Mutating an antibody Fv against a Cyanovirin-N domain-containing protein

The target is a Cyanovirin-N domain-containing protein from Sphingomonadales, possibly a single domain of it. The site consists of several loops and neighbouring strands.

Target sequence: MILSATGTVAQDRDRDDGYYGGMDLHLVCYGEGEKPNVQTVPIFHWSRRHHEFDTDYATVMSRRQFDSIVQIDIHGDEGHIWLPKKLIPPIHSGGQDGWWELHDLQVGYSEIHAKYRLNGLNKPKVKINRQTGHISVDGIEDFRGTCEEHNSGEQRRF

Starting Fv: VH: QVQLVQSGAEVKKPGASVKVSCKASGYTFTDYYIHWVRQAPGQGLEWMGYIDLNDGITSYHQNFKDRVTMTRDTSISTAYMELSRLRSDDTAVYYCARESLTAFEQGGMDIWGQGTTVTVSS VL: DIVMSQSPSSLSASVGDRVTITCKSSQSLYNVYYGRNLLAWYQQKPGKSPKLLIYWASTRASGVPDRFSGSGSGTDFTLTISSLQPEDFATYYCQQSSAGFTFGQGTKLEIK

The two are predicted to dock like this:
């Protein structure tokens, strides 16, 4: 992989294949997810009345990391993302067999941008760097990872 | 004051359709989901489906998928449920209910409408 | 659909009694997204709308008295009322939201 400014010039030669009929990509992305975590924890304080520590409870909000996989399937100007159950809220709209439609799909020379919608509160944004293979998914659940495809040996990973 | 107020009772003949309204107040309408749940006389609660009030996307129970349509009008904070090809066994009280959903919790149906009685008779 | 079975179908009790109602599901209600059992309990009085009591199997909804508690995991769940009050005579429903939405058939709690 080349990090020079001339790398972008070399890739301009390949763009004429993709302006009609679109690009076909299937990406498998390995990484880490992060999701909300809610706990009830005890809080202890001294009670003058009982001459002992009393227990109260508080709700603590945090985030939990886990290893995960997502898949990206792009077919022309249409795309889908596959999500494991850990990244799908119980209340959701759309989706079929773990596949969610990508909206606002933009397949650029160096980056892929898209969005998908799980429900009214959860509308993640997807960004993929085609040179490094890095993916970020930013929503209520986050995902960070690296994608691979069958097209090896080019300046871009895919 | 958070509340859901439903349209009044309806009497329909078999084969007709009914459209029940559910007007929300006291909270941001489009941030939530509305469930529709019915209860036939002397029977338990039966879930029919929900609607995402932000974009209008729905999820229906299989038993109602061919006959139910759930919609909303965000300009008046109102959700609608329409049931077509009515039969006598569709006689029930129909409820709308808000899903208590945040980024961290799915807390159940926390606010319910008063119910709309729909009677289907020949 | 996940089938929800409540037991008993009805019971009679006196003010001050401790009451236990059970709910069994045909499959686990544990949800990997939240790390919780997606089971709720509702109270319904005649002619009234249901009222949410418990969600996530054991979390009391806002404004619900301490005498109501929920417990259980997986497929077996319990609603307990520790000391019945006159206003607690009603029908109680469990409800799963792990795969779709399904209510139990209800448990009618009557005054003895």
């Amino acid at each position: 992989m080349i990090l020079s400014a001339t790398g972008t010039v070399a890739q301009d030669r390949d763009r004429d294949d993709g302006y009609y009929g679109g690009m076909d990509l299937h990406l498998v992305c390995y990484g880490e997810g992060e999701k909300p975590n809610v706990q009830t924890v005890p809080i202890f304080h001294w009670s003058r009345r009982h001459h002992e520590f009393d227990t109260d409870y508080a709700t603590v909000m945090s985030r939990r990391q886990f290893d995960s996989i997502v898949q990206i399937d792009i077919h022309g100007d249409e795309g889908h993302i596959w999500l494991p159950k850990k990244l799908i809220p119980p209340i959701h709209s759309g989706g079929q067999d773990g596949w969610w439609e990508l909206h606002d799909l933009q397949v650029g020379y160096s980056e892929i941008h898209a969005k998908y919608r799980l429900n009214g509160l959860n509308k993640p944004k997807v960004k993929i760097n085609r040179q490094t293979g890095h993916i970020s998914v930013d929503g209520i659940e986050d995902f960070r990872g690296t994608c691979e495809e069958h097209n090896s040996g080019e300046q871009r990973r895919f | 004051q958070v509340q859901l107020v439903q349209s009044g009772a309806e009497v329909k003949k078999p084969g007709a359709s009914v459209k029940v309204s559910c007007k929300a107040s006291g909270y941001t309408f489009t941030d939530y989901y509305i469930h529709w749940v019915r209860q036939a006389p002397g029977q338990g609660l039966e879930w029919m489906g929900y609607i995402d009030l932000n974009d209008g996307i729905t999820s229906y129970h299989q038993n109602f998928k061919d006959r139910v349509t759930m919609t909303r009008d965000t300009s008046i904070s109102t959700a609608y449920m329409e049931l077509s090809r009515l039969r006598s066994d569709d006689t029930a009280v129909y409820y709308c209910a808000r899903e208590s959903l945040t980024a961290f919790e799915q807390g159940g149906m926390d606010i319910w409408g008063q119910g709309t009685t729909v009677t289907v008779s020949s | 659909d996940i089938v929800m079975s409540q037991s008993p179908s009805s019971l009679s009790a006196s003010v001050g009694d401790r009451v236990t109602i059970t709910c069994k599901s045909s499959q686990s209600l544990y949800n990997v997204y939240y790390g919780r059992n997606l089971l709720a309990w509702y109270q319904q009085k005649p002619g009234k709308s249901p009222k949410l009591l418990i969600y996530w199997a054991s979390t009391r909804a806002s404004g619900v008295p301490d005498r109501f508690s929920g417990s259980g995991s997986g497929t077996d769940f319990t609603l307990t009322i520790s000391s019945l009050q006159p206003e607690d005579f009603a029908t109680y429903y469990c409800q799963q939201s792990s795969a779709g939405f399904t209510f139990g058939q209800g448990t009618k709690l009557e005054i003895k």

H: and L: mark the binder's heavy and light chains, and unprefixed residues belong to the target. Numbering is sequential along each chain. The parent sequence is the best design so far. All structures and outcomes here are computed predictions, not measurements.

1. H:L101, in CDR-H3, rests against L121. Is the H:L101V mutant predicted to bind more strongly? No, it appears to bind far more weakly. It has no reliable modelled pose, perhaps because valine is shorter and branches next to the backbone, fitting L121 poorly.

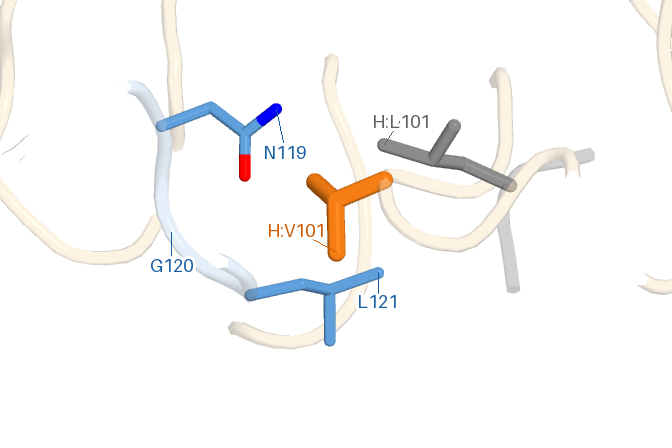
H:L101V overlaid on the parent pose, with the old side chain gray, the new one orange, and target residues N119, G120 and L121 blue. In every panel, a dashed line is a polar contact in that particular model; the text counts only contacts that most of the models share.

2. H:D52, in CDR-H2, forms a salt bridge with R117 and a hydrogen bond to the G120 backbone. Does H:D52Y improve predicted affinity? No, it drops sharply. The binder cannot be placed with confidence, suggesting that a bulky, neutral ring suits this polar spot badly.

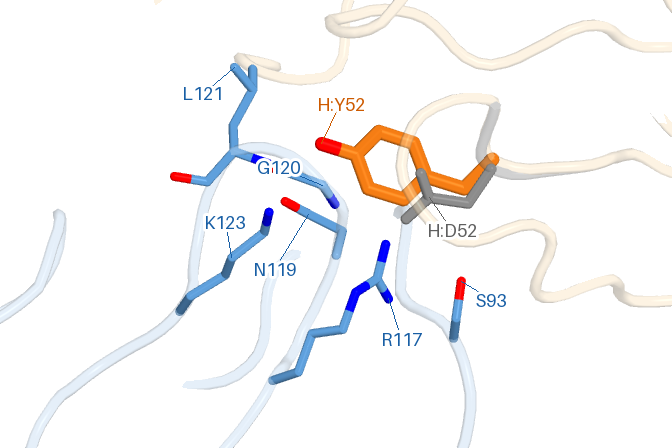
H:D52Y overlaid on the parent pose, near R117, N119 and G120.

3. H:D55, in CDR-H2, pairs with R117. L:Y33, in CDR-L1, lies against L87 through P90 and hydrogen-bonds to E141 and, through its backbone, K35. Is H:D55E+L:Y33M expected to hold the target more firmly? No, far less firmly. No dependable pose emerges. Lost aromatic packing may contribute, but the two mutations' effects cannot be separated.

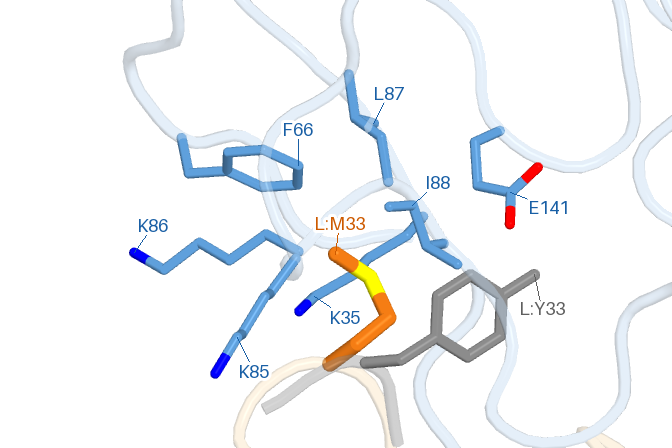
L:Y33M overlaid on the parent pose, near K35, L87, I88 and E141.

4. Were the binder to carry L:Y33R alone, replacing that same ring beside L87 through P90, how would it fare? Likely worse than the parent sequence. Its placement is uncertain. Flexible, charged arginine probably cannot reproduce tyrosine's fit, even with acidic E141 nearby.

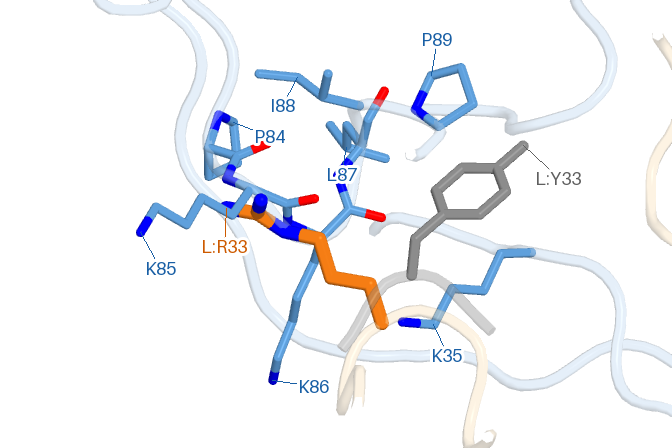
L:Y33R overlaid on the parent pose, near K35, K85, K86 and L87.

5. L:G35, in CDR-L1, makes no consistent target contact. Does L:G35E hurt predicted binding? No, it helps, and this mutant becomes the parent sequence. The glutamate forms salt bridges with K35 and R64 and lies against R64. These charge pairs seem to outweigh losing the I91 contacts of H:Y50 and L:F101 and the backbone hydrogen bond from L:V32 to K35.

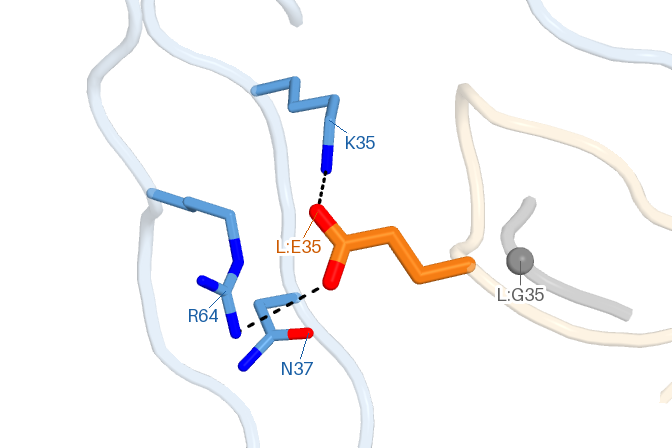
L:G35E with target residues K35, N37 and R64.

6. L:Y33 now touches P36 as well as its earlier partners. Does L:Y33V sacrifice predicted binding strength? Yes, a great deal. The model settles on no clear pose. Valine presumably cannot span the surface that tyrosine covers, and it has no hydroxyl to offer E141.

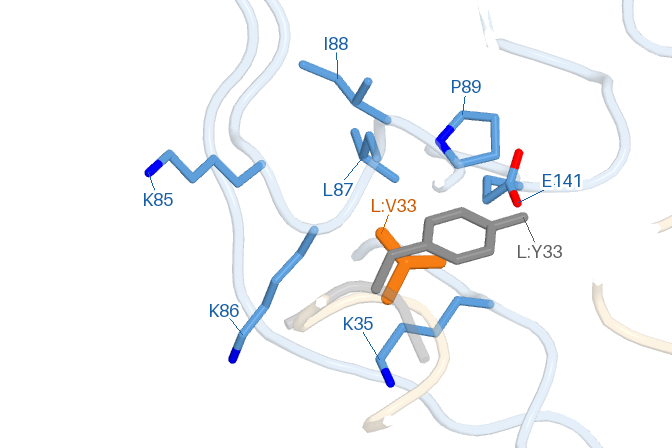
L:Y33V with K35, L87, I88, P89 and E141.

7. H:D52 still engages R117 and G120. Is the H:D52H mutant predicted to bind more strongly? No, it appears to bind far more weakly, with no trustworthy pose. Like tyrosine, histidine replaces a small acid with a ring, so both shape and charge may matter.

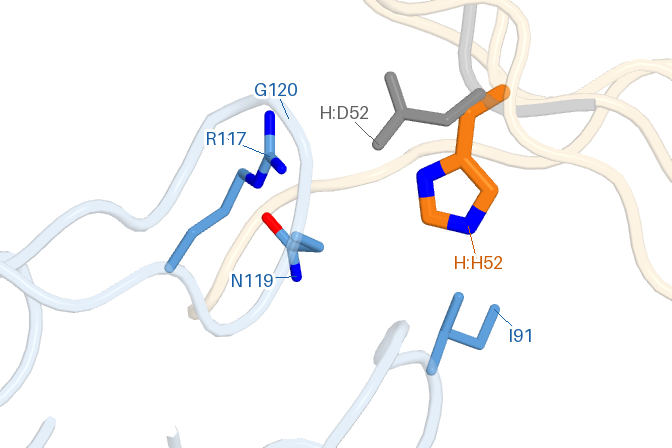
H:D52H with I91, R117, N119 and G120.

8. H:L101 now sits against both N119 and L121. Does H:L101I improve predicted affinity? No, it drops. Isoleucine touches the same residues, so the contacts do not explain the loss. Branching beside the backbone, a feature shared with valine, is a possible cause.

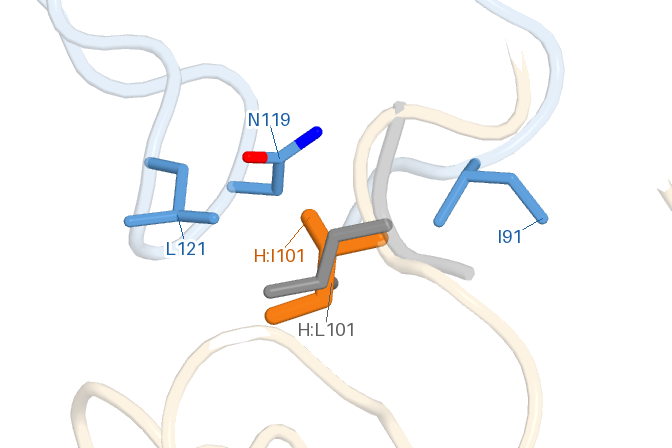
H:L101I with I91, N119 and L121.

9. H:N54, in CDR-H2, lies against G120 and L121. Is H:N54E expected to leave the target more firmly bound? No, much less firmly. The complex is not confidently modelled. A longer, charged side chain may fit poorly against this loop, especially beside acidic H:D52 and H:D55.

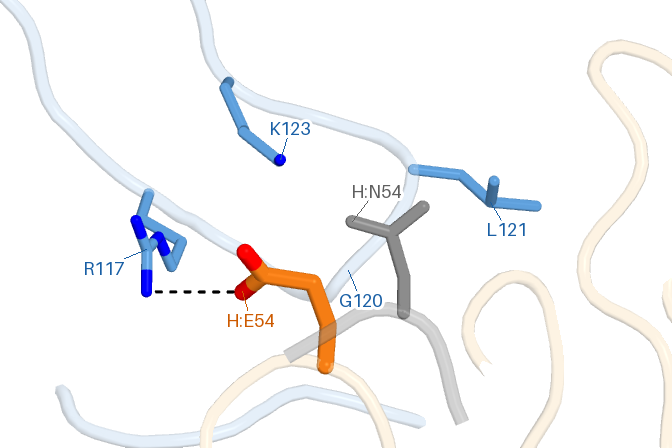
H:N54E with R117, G120, L121 and K123.

10. How would the binder fare with H:D52E, which lengthens the acid that engages R117 and G120? Likely on par with the parent sequence, which is retained. Glutamate gives up both bonds and touches I91. H:Y50 trades its H92 hydrogen bond for contact with I91, H:I57 shifts from R117 to S93 and N119, and H:E99 loses its packing against I91. The new contacts may offset the losses, so this particular salt bridge seems dispensable.

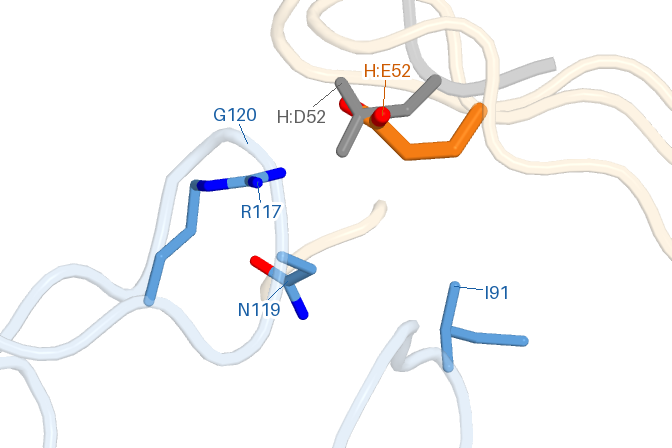
H:D52E with I91, R117, N119 and G120.

11. H:D52 bonds to R117 and G120, while H:T102, in CDR-H3, only grazes L121 and I140. Does H:D52H+H:T102L hurt predicted binding? Yes, severely, and no reliable pose remains. H:D52H alone is already very damaging, so little can be inferred about H:T102L.

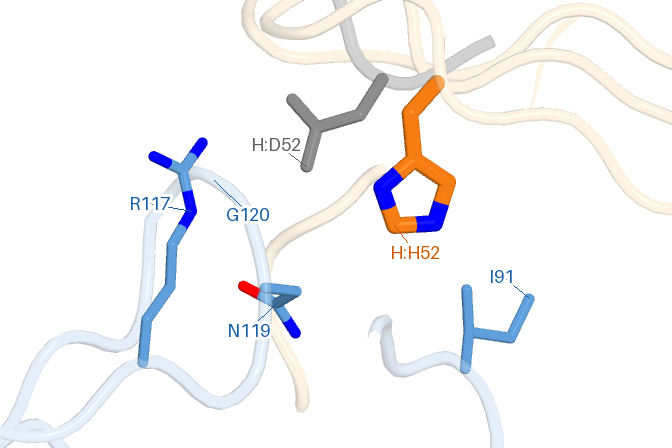
H:D52H in the double mutant, with I91, R117, N119 and G120.

12. L:N31, in CDR-L1, touches P90. Does L:N31F sacrifice predicted binding strength? Yes, heavily. The binder's position becomes uncertain. Aromatic rings often stack well on proline, but there may be too little room for one here.

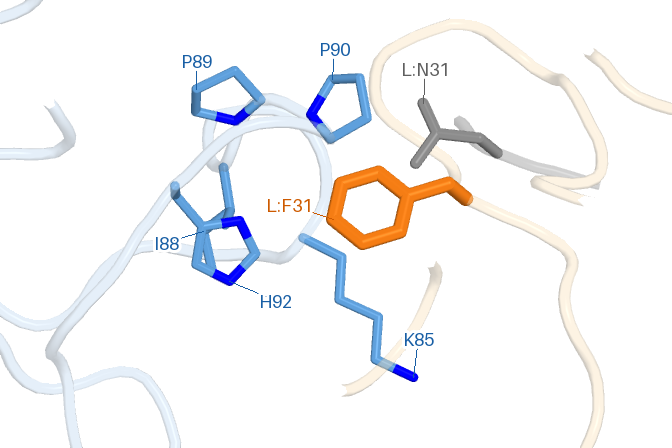
L:N31F with I88, P89, P90 and H92.

13. H:D31, in CDR-H1, rests on L121. Is the H:D31E mutant predicted to bind more strongly? No, it appears comparable and is not carried forward. Glutamate keeps both the charge and the L121 contact, suggesting room for a little extra length.

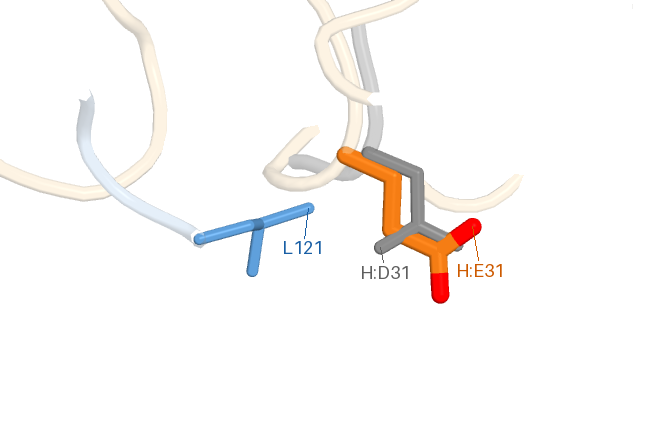
H:D31E with L121.

14. In CDR-L1, L:N31 touches P90 and L:V32 lies against K85 and K86. Does L:N31D+L:V32D improve predicted affinity? Yes, and both mutations join the parent sequence. The aspartates keep those contacts, and L:D32 makes a backbone hydrogen bond to K35. Negative charge probably complements the nearby lysines, though neither mutation can be credited alone.

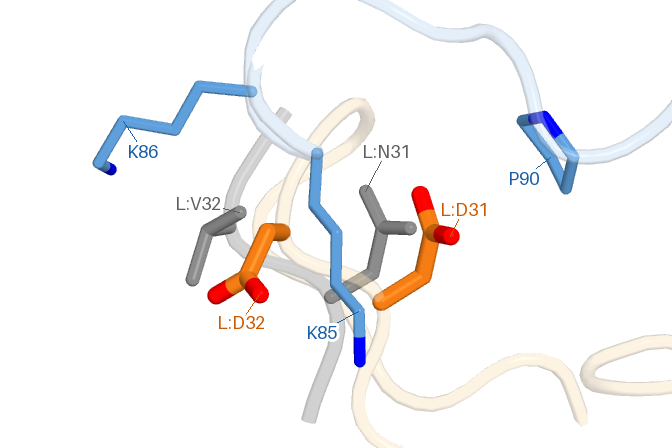
L:N31D+L:V32D with K85, K86 and P90.

15. In CDR-H3, H:E99 just brushes I91 and H:E105 has no lasting contact. Is H:E99K+H:E105G expected to hold the target more firmly? No, about as firmly, so the parent sequence stays. Lysine lies against I91, while glycine finds no regular partner. Neither original acid forms a salt bridge with the target, which may explain the tolerance.

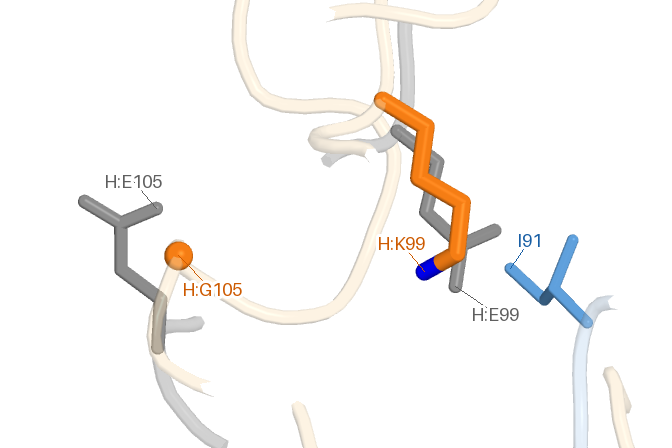
H:E99K+H:E105G with I91.

16. L:Y34, in CDR-L1, sits on P90. Were the binder to carry L:Y34V, how would it fare? Likely better than the parent sequence, which it replaces. Valine still touches P90, while H:Y33 gains a hydrogen bond to the H92 backbone and L:Y33 gains packing against K35. The smaller side chain may let the surfaces settle closer together.

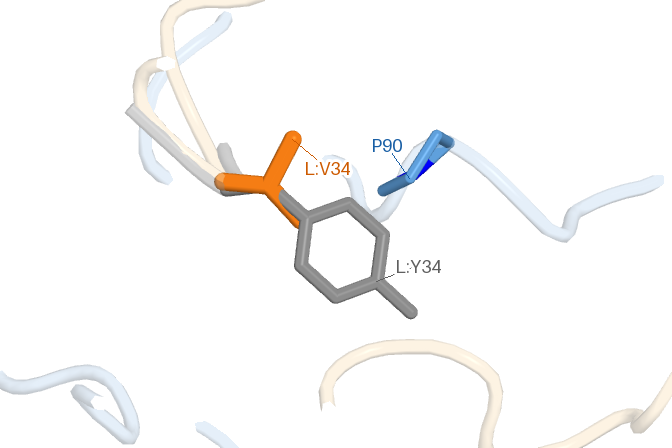
L:Y34V with P90.

17. H:D55 pairs with R117, and H:F104, in CDR-H3, covers P36 and V38. Does H:D55S+H:F104K hurt predicted binding? Yes, badly, leaving no convincing pose. The cause could be the removal of a salt bridge, the placing of a charge on a nonpolar patch, or both.

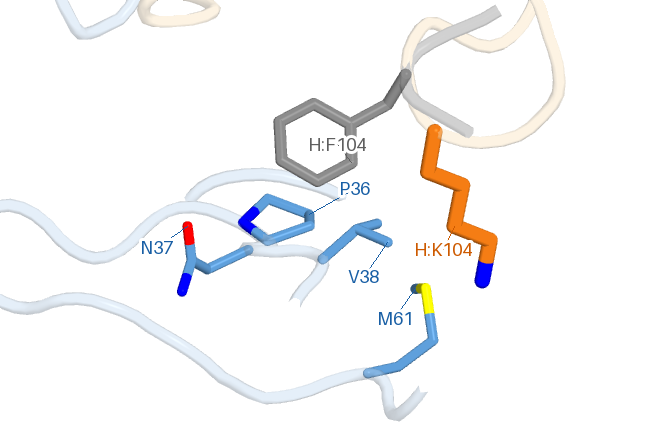
H:F104K overlaid on the parent pose, near P36, V38 and M61.

The best design overall carries L:N31D+L:V32D+L:Y34V+L:G35E, all in CDR-L1, and is predicted to bind far better than the starting Fv.

Final sequence: VH: QVQLVQSGAEVKKPGASVKVSCKASGYTFTDYYIHWVRQAPGQGLEWMGYIDLNDGITSYHQNFKDRVTMTRDTSISTAYMELSRLRSDDTAVYYCARESLTAFEQGGMDIWGQGTTVTVSS VL: DIVMSQSPSSLSASVGDRVTITCKSSQSLYDDYVERNLLAWYQQKPGKSPKLLIYWASTRASGVPDRFSGSGSGTDFTLTISSLQPEDFATYYCQQSSAGFTFGQGTKLEIK

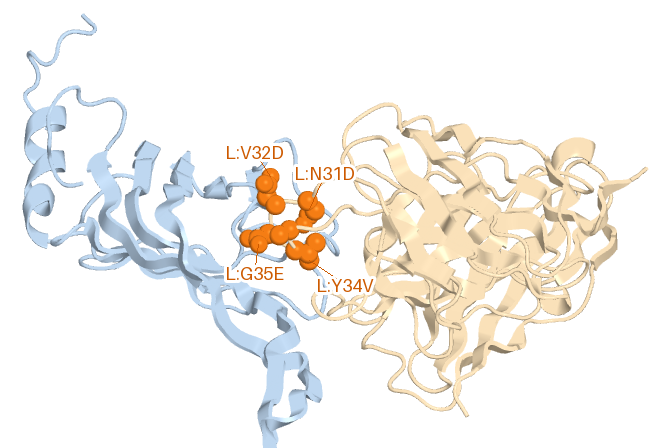
The final complex, with the target pale blue, the binder pale orange and side chains that differ from the start as orange spheres.

For this target, the predictions favor an acidic CDR-L1 built around L:Y33, which spans L87 through P90 and hydrogen-bonds to E141. L:E35 pairs with K35 and R64, L:D31 and L:D32 are favored as a pair, and compact L:V34 is preferred to tyrosine against P90.

On the heavy chain, they favor keeping leucine at H:101 against N119 and L121, either acid at H:52, and asparagine at H:54. H:Y33 and H:Y50 hold the stretch from I91 to S93, H:D55 pairs with R117, and H:F104 covers P36 and V38, although none of these is tested alone.

The predictions argue against rings at H:52 or L:31, valine or isoleucine at H:101, glutamate at H:54, and replacing L:Y33.